Side-chain requirements for an antibody against a Sulfurospirillum periplasmic protein

The target is a periplasmic protein from Sulfurospirillum, or possibly one domain of it. The site combines strands and adjoining loops, and presents aromatic, aliphatic and charged side chains.

The target sequence is: MMIRIFLSLIMALSAYSAQKSQDIEIPRTAYKDIYKYYLLEVGKQATVNYVVLRRQSFDTILYIKAEINCPSRYFRQIGYNAKSARNIPANNLTEWYQPAIGTIESDIVSYVCR

The starting antibody Fv is: VH: EVQLVQSGAEVKKPGSSVKVSCKASGYTFTDYYISWVRQAPGQGLEWMGVIDPKSGGTNYAQKFQGRVTITADESTSTAYMELSSLRSEDTAVYYCARLSTVRKRGPGYWGQGTLVTVSS VL: NFMLTQPHSVSESPGKTVTISCTRSSGSIGDNKVQWYQQRPGSAPTTVIYEDSKRPSGVPDRFSGSIDSSSNSASLTISGLKTEDEADYYCQSSDSVLGSPVFGGGTKLTVL

Computed backbone of the complex, before any changes:
């Protein structure tokens, strides 16, 4: 029982550490607003990249989950959470679209798909 | 000590524009955002928008989108707010404020206010 | 979009304690920090509480701020009321979706 608990704890700590996100500011091609976007997590399943972003305004933080298909450069938002990057609900699901050049969504696609 | 000193009171006619200045001192100007907040006579505080003086990026409240322009001049540590197409309901005291931010928490600091009166 | 609702006015005698509430209409009051501003007649607002419960230098410790998750509200408490405390008080939070501050409607405190 003690050995199994110890191994479970080690595996949990290893899994947690392996999921540690980047915290890299997405370069913007246009600064029309005050927002800064940070890429926290990138995952891939087949042709789709799952991304978790932190959007920082002057007085708020918002965590955003989105999906990117790099071959097509299609993007969609899944949802957002004001409190946590871990449990982002599908509360703002959009259709897939190709973001226009100069938008933040286009800049995110370019960074993730580089 | 943080200070925000605004330009003097103005009397304007409907349809014109007003530009209010806000000179900052006592801190590094480009490290903090500047908000503009107005208060109509006898009314509450109404946020108008914000600027990042470092990048020049802005966000505006939807009510003022298209009529307000906020700018900053790093060389003079001065922010500006210009409100166009003035109406009588734009009569208010206009404040610049350095509000608490997620990056740099702290108490908010307010300018002394600028009365703008819009009358014919 | 949410509103912060404050009582329109409150009054109390010198030496007593008053509490001004600030209720968030949707979402959680705990999502963003709450500030409190004092505005005396003819003057600019000044901060009396920031980050829910912190006092700026120079603000007396008879001013305190608190959060109540169960009522989804913030409160400003002023003990040992003085006539100089007569002012309008505004709470302020922020909307993470809009990325902007939200002010309460204000409370006129009268010290009788």
């Amino acid at each position: 029982m003690m050995i199994r608990i110890f191994l479970s704890l080690i595996m949990a700590l290893s899994a947690y550490s392996a999921q540690k996100s980047q915290d890299i500011e997405i370069p913007r091609t246009a600064y029309k607003d005050i927002y800064k976007y940070y890429l926290l997590e990138v995952g891939k399943q087949a042709t789709v990249n799952y991304v978790v972003l932190r959007r920082q305004s002057f007085d708020t933080i918002l965590y955003i989950k989105a999906e990117i298909n790099c071959p097509s450069r299609y993007f969609r938002q899944i949802g957002y959470n004001a409190k946590s990057a871990r449990n982002i609900p599908a509360n703002n699901l959009t259709e897939w679209y190709q973001p226009a050049i100069g938008t933040i969504e286009s800049d995110i696609v370019s960074y993730v798909c580089r | 000590e943080v200070q925000l000193v605004q330009s003097g009171a103005e009397v304007k006619k409907p349809g014109s524009s007003v530009k209010v200045s806000c000179k900052a001192s006592g801190y590094t100007f480009t490290d903090y955002y500047i908000s503009w907040v107005r208060q109509a006579p006898g009314q509450g505080l109404e946020w108008m928008g914000v600027i990042d003086p470092k990048s020049g990026g802005t966000n505006y409240a939807q009510k003022f989108q298209g009529r307000v322009t906020i700018t900053a001049d790093e060389s003079t540590s001065t922010a500006y707010m210009e409100l166009s197409s003035l109406r009588s309901e734009d009569t208010a005291v206009y404040y610049c404020a350095r509000l608490s931010t997620v990056r740099k928490r702290g108490p908010g600091y307010w300018g002394q206010g600028t009365l703008v009166t819009v009358s014919s | 979009n949410f509103m912060l609702t404050q009582p329109h006015s409150v009054s109390e005698s010198p030496g007593k304690t008053v509490t001004i509430s600030c209720t968030r209409s949707s979402g959680s009051i705990g999502d963003n920090k709450v500030q409190w501003y004092q505005q005396r007649p003819g003057s600019a607002p000044t901060t009396v509480i920031y980050e829910d419960s912190k006092r700026p230098s120079g603000v007396p410790d008879r001013f305190s701020g608190s959060i109540d998750s169960s009522s989804n509200s913030a409160s400003l408490t002023i003990s040992g009321l003085k006539t100089e405390d007569e002012a309008d008080y505004y709470c302020q939070s922020s909307d993470s979706v809009l990325g902007s501050p939200v002010f309460g409607g204000g409370t006129k405190l009268t010290v009788l």

All structures here are modeled, and every effect on binding is a prediction drawn from them rather than a measurement. Residues are numbered sequentially along each chain.

In the starting model, target F58 is surrounded by heavy-chain Y33, W47, V50, L99 and T101 and light-chain P101. In CDR-L3, light-chain S94 hydrogen-bonds to target D59, and light-chain S96 to the backbone of target I61. This is the first working design.

Should heavy-chain R103I and light-chain G99E be adopted, the target is predicted to be held far more weakly. No reliable pose emerges to explain this. The isoleucine removes a positive charge near target K36, while the glutamate may crowd or repel target D59, but their effects cannot be separated. Neither is kept.

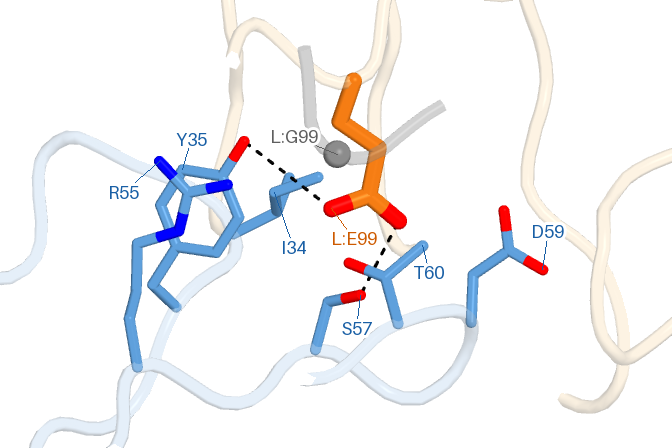
Light-chain G99E, with the old side chain gray, the new one orange, and target residues including Y35, R55 and D59 blue. Each close-up shows one of several predicted models, with close polar atoms joined by dashes; the text goes by what most predictions agree on, which may be fewer bonds.

Together, heavy-chain T101A and light-chain N32T, P56S and P101L help predicted binding. Heavy-chain A101 and light-chain L101 retain contact with target F58, light-chain T32 settles against target T60, and light-chain S56 stays off the interface. Heavy-chain Y33 replaces heavy-chain N59 in bonding to the backbone of target I34, and light-chain S28 bonds to target K83. No single change can be credited, and all four enter the working design.

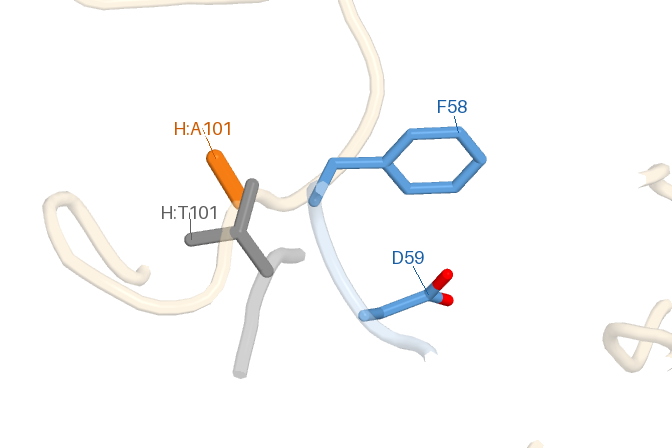
Heavy-chain T101A beside target F58 and D59.

The light-chain S94H variant looks, in the model, like a large step backward. Histidine rests on target T60 instead of bonding to D59, the pose shifts, and heavy-chain V102 loses its backbone bond to target F58. The ring may be too bulky here.

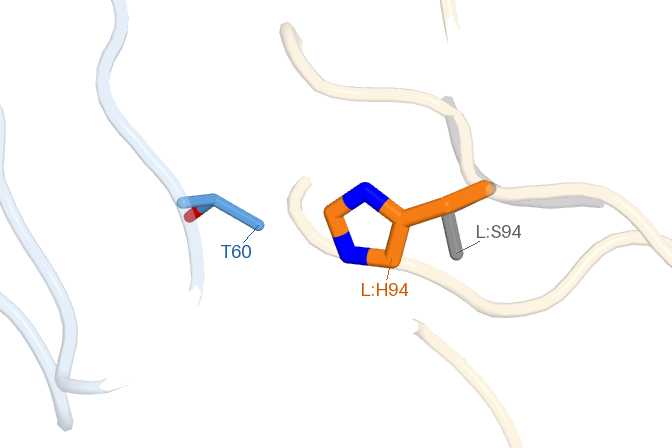
Light-chain S94H near target T60, with the two designs superposed.

As for light-chain S94G, the variant is expected to bind far more loosely. Glycine cannot crowd anything, yet it too forfeits the bond to target D59. The missing hydroxyl is therefore the likelier common cause, and serine stays.

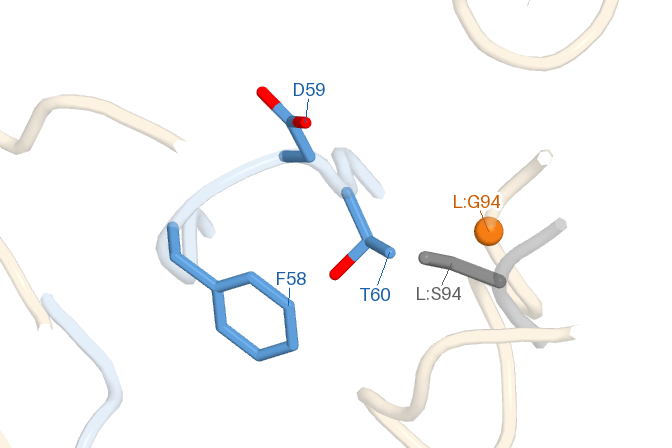
Light-chain S94G with target F58, D59 and T60.

Engineered into the working design, heavy-chain D52Y tightens predicted binding. The aspartate in CDR-H2 only grazes target I34, whereas tyrosine lies against both I34 and Y31. Covering this largely nonpolar patch plausibly outweighs the approach of heavy-chain K54 to the like-charged target K36. The change is carried forward.

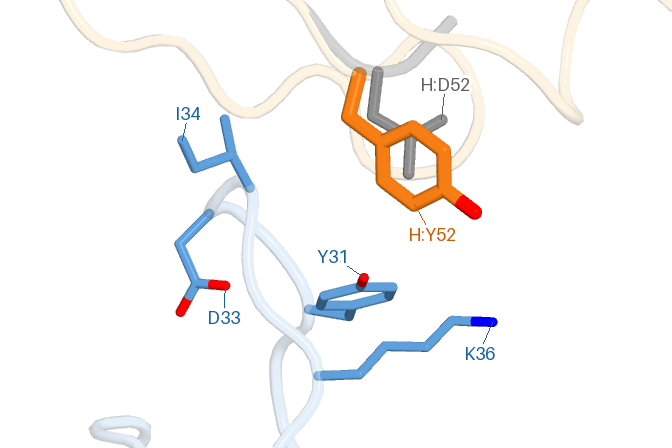
Heavy-chain D52Y among target Y31, D33, I34 and K36.

Should heavy-chain G108I and light-chain S100T be adopted, the target is expected to be held more tightly. Their own contacts explain little: the isoleucine has no lasting partner on the target, and the threonine merely brushes target F58. The benefit may come indirectly through CDR-H3, where heavy-chain V102 gains contact with target K36 and a backbone bond to target Q56, and heavy-chain R103 forms a salt bridge with target D23. Both changes join the working design.

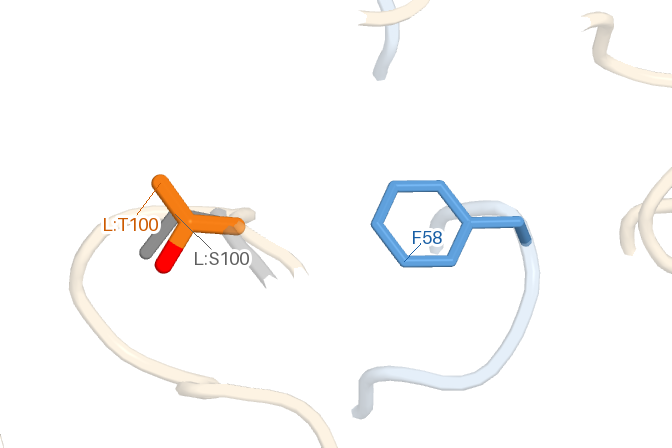
Light-chain S100T near target F58.

The light-chain S96L change greatly hurts predicted binding. Leucine keeps the backbone bond to target R55 and meets target T60, L62 and A82, but cannot reproduce serine's bond to the I61 backbone. Heavy-chain Y52 also parts from target Y31 and I34. Added nonpolar contact apparently fails to compensate, and the change is dropped.

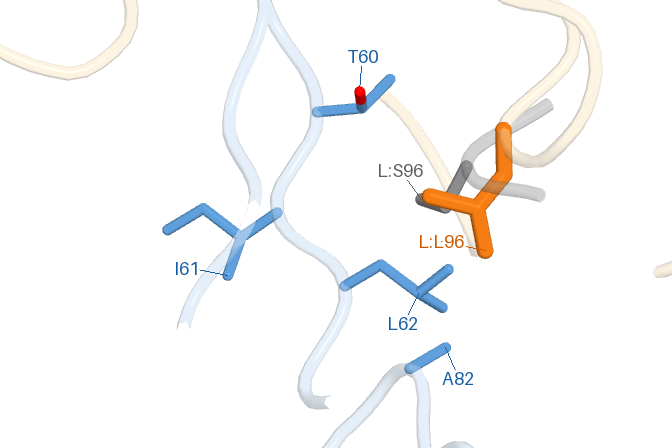
Light-chain S96L with target T60, I61, L62 and A82.

The variant combining heavy-chain Y52K and V102T looks like a step backward in predicted affinity. Lysine still touches target I34 but gives up Y31 and places a positive charge beside K36. Threonine trades valine's contacts with target K36 and Q56 for a backbone bond to F58. Either could be responsible, and neither is retained.

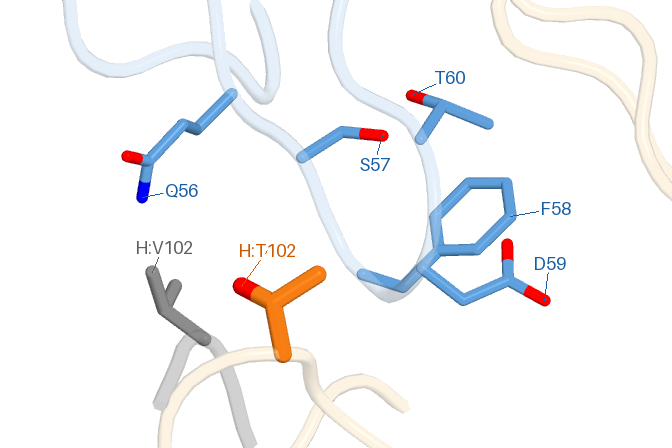
Heavy-chain V102T along target Q56 to T60, with the two designs superposed.

As for heavy-chain S55L and S100V with light-chain S94L and S96Q, the computed binding is far looser. The model cannot place this variant with confidence. Replacing the serines that bond to target D33, D59 and I61 is a plausible cause, consistent with the earlier light-chain results. The set is discarded.

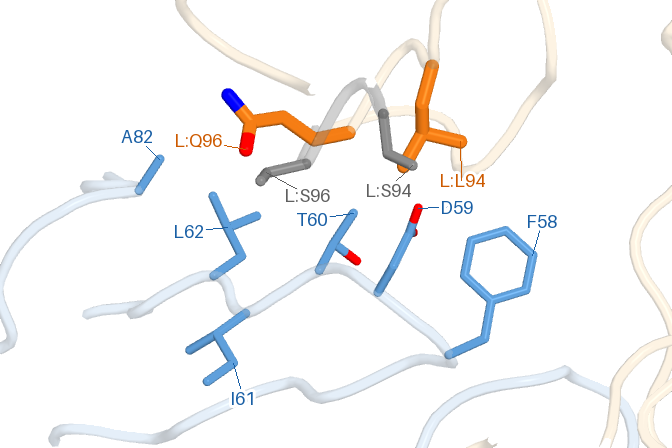
Light-chain S96Q and S94L beside target F58 to L62 and A82.

Introduced into the working design, light-chain S96F loosens predicted binding. The ring reaches target T60, L62, Y80 and A82, but the bond to the I61 backbone disappears again. Phenylalanine costs less than the smaller leucine, so bulk alone seems an insufficient explanation. Serine remains.

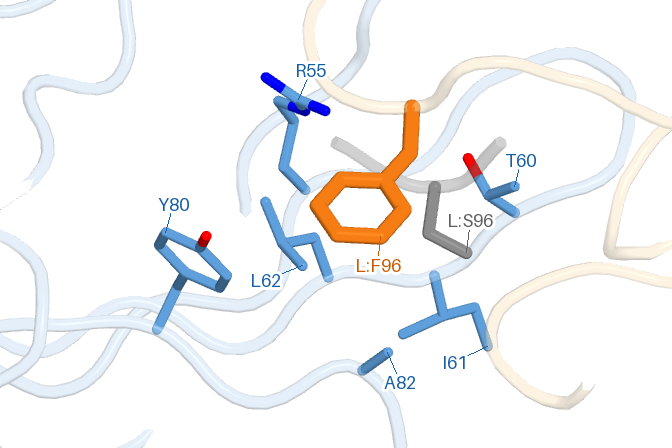
Light-chain S96F among target T60, I61, L62, Y80 and A82.

Should heavy-chain S55F and N59S and light-chain G99F and L101K be adopted, the modeled hold on the target becomes far weaker. Light-chain F99 spreads over target I34, Y35, S57 and F58, and light-chain K101 forms a salt bridge with target D59. However, heavy-chain position 55 loses its bond to the target D33 backbone, heavy-chain V50 leaves target F58, and heavy-chain Y52 leaves target Y31. The new contacts seem to displace more useful ones, and the set is rejected.

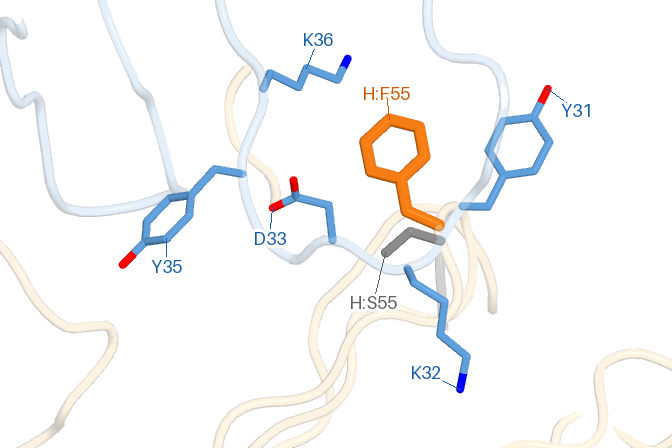
Heavy-chain S55F near target Y31, K32, D33 and K36.

The light-chain V97W change severely hurts predicted binding. Valine sits against target Y80 and bonds through its backbone to target R55. Tryptophan appears in a different pose, among target Y37, I64, F75, Q77 and E105, which suggests that the original niche cannot accommodate it. Valine is kept.

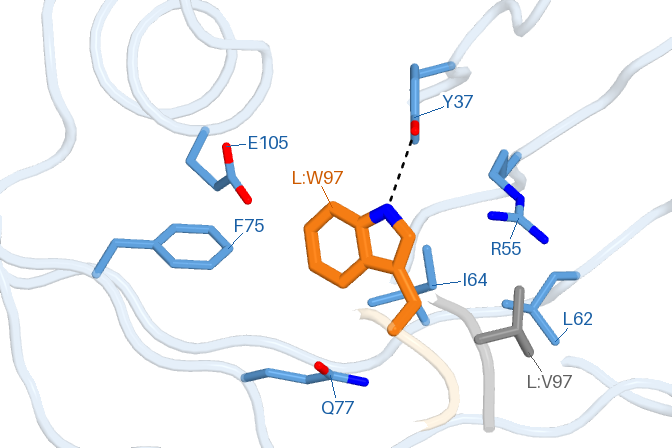
Light-chain V97W with target Y37, R55, I64 and F75, with the two designs superposed.

The variant carrying heavy-chain Y33F and S55Y and light-chain D95L and V97S looks like a major setback for predicted binding. Without a dependable pose, the cause is uncertain. The changes remove hydroxyls suited to bonding the target backbone at I34 and D33, along with the nonpolar side chain facing target Y80. None is carried forward.

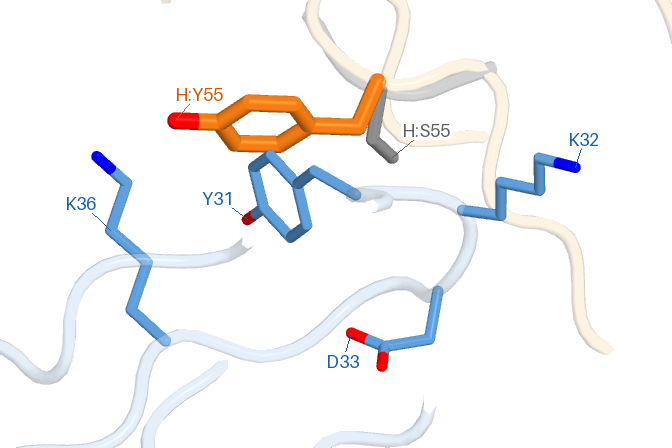
Heavy-chain S55Y near target Y31, K32, D33 and K36, with the two designs superposed.

As for heavy-chain R103K, the variant is predicted to bind about as well as the working design. Lysine keeps the contact with target Y38 and remains near target R54, but loses the salt bridge to D23. That bridge therefore appears to contribute little. With no clear gain, arginine stays.

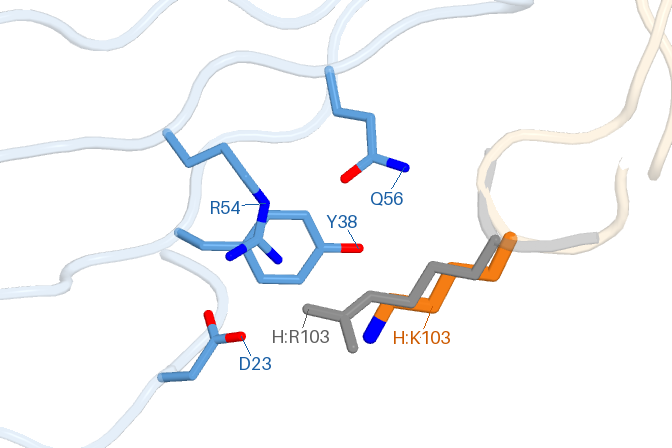
Heavy-chain R103K among target D23, Y38, R54 and Q56.

Engineered into the working design, heavy-chain Y33L sharply loosens predicted binding. Leucine at this CDR-H1 position still touches target I34 and F58, but loses the S57 contact and the bond to the I34 backbone. Nonpolar character alone seems insufficient, and tyrosine is retained.

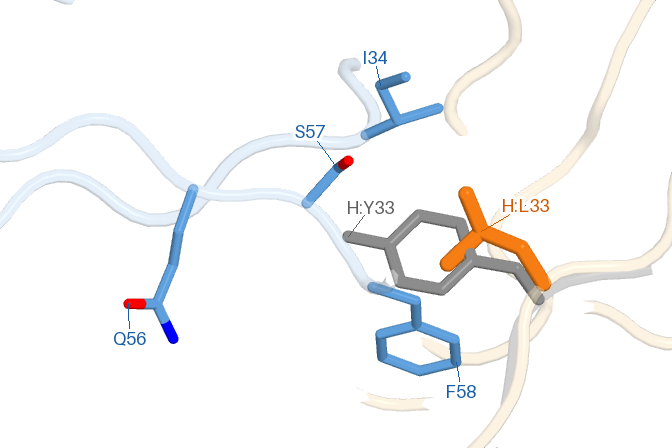
Heavy-chain Y33L with target I34, Q56, S57 and F58.

The heavy-chain L99Q change greatly hurts predicted binding and is not kept. Leucine in CDR-H3 lies against target F58, whereas the glutamine variant yields no trustworthy pose. A polar amide is probably a poor partner for that ring.

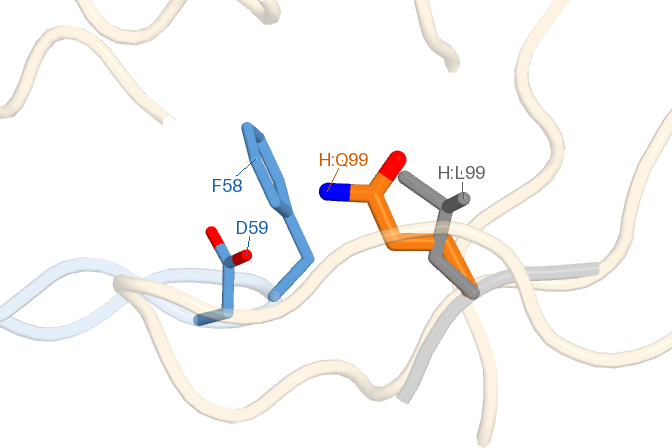
Heavy-chain L99Q beside target F58 and D59, with the two designs superposed.

The best design overall carries heavy-chain D52Y, T101A and G108I with light-chain N32T, P56S, S100T and P101L, and is predicted to bind far better than the starting antibody.

Its sequence is: VH: EVQLVQSGAEVKKPGSSVKVSCKASGYTFTDYYISWVRQAPGQGLEWMGVIYPKSGGTNYAQKFQGRVTITADESTSTAYMELSSLRSEDTAVYYCARLSAVRKRGPIYWGQGTLVTVSS VL: NFMLTQPHSVSESPGKTVTISCTRSSGSIGDTKVQWYQQRPGSAPTTVIYEDSKRSSGVPDRFSGSIDSSSNSASLTISGLKTEDEADYYCQSSDSVLGTLVFGGGTKLTVL

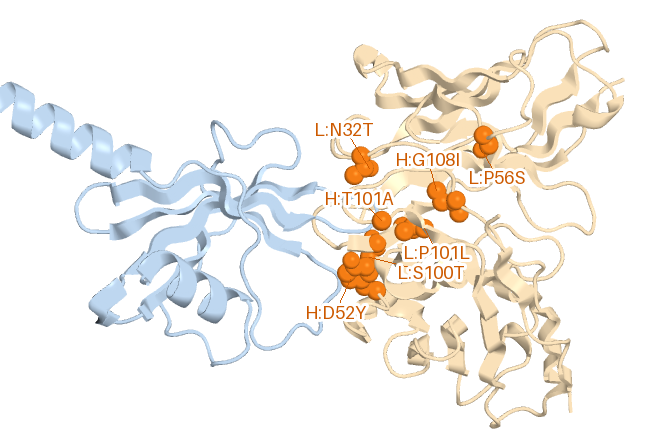
The final complex, with the target pale blue, the antibody pale orange, and side chains that differ from the start as orange spheres.

The predictions favor a largely nonpolar enclosure for target F58, formed by heavy-chain Y33, V50 and L99 and light-chain L101. They favor tyrosine at heavy-chain 33, where it also bonds to the target backbone, and at heavy-chain 52, where it covers target Y31 and I34. In CDR-L3, they favor serines at light-chain 94 and 96, bonding to target D59 and the I61 backbone, and a compact valine at light-chain 97 against target Y80. Heavy-chain 103 accepts arginine or lysine. They argue against trading those hydrogen bonds for nonpolar contact, placing a large ring at light-chain 97, or making heavy-chain 99 polar.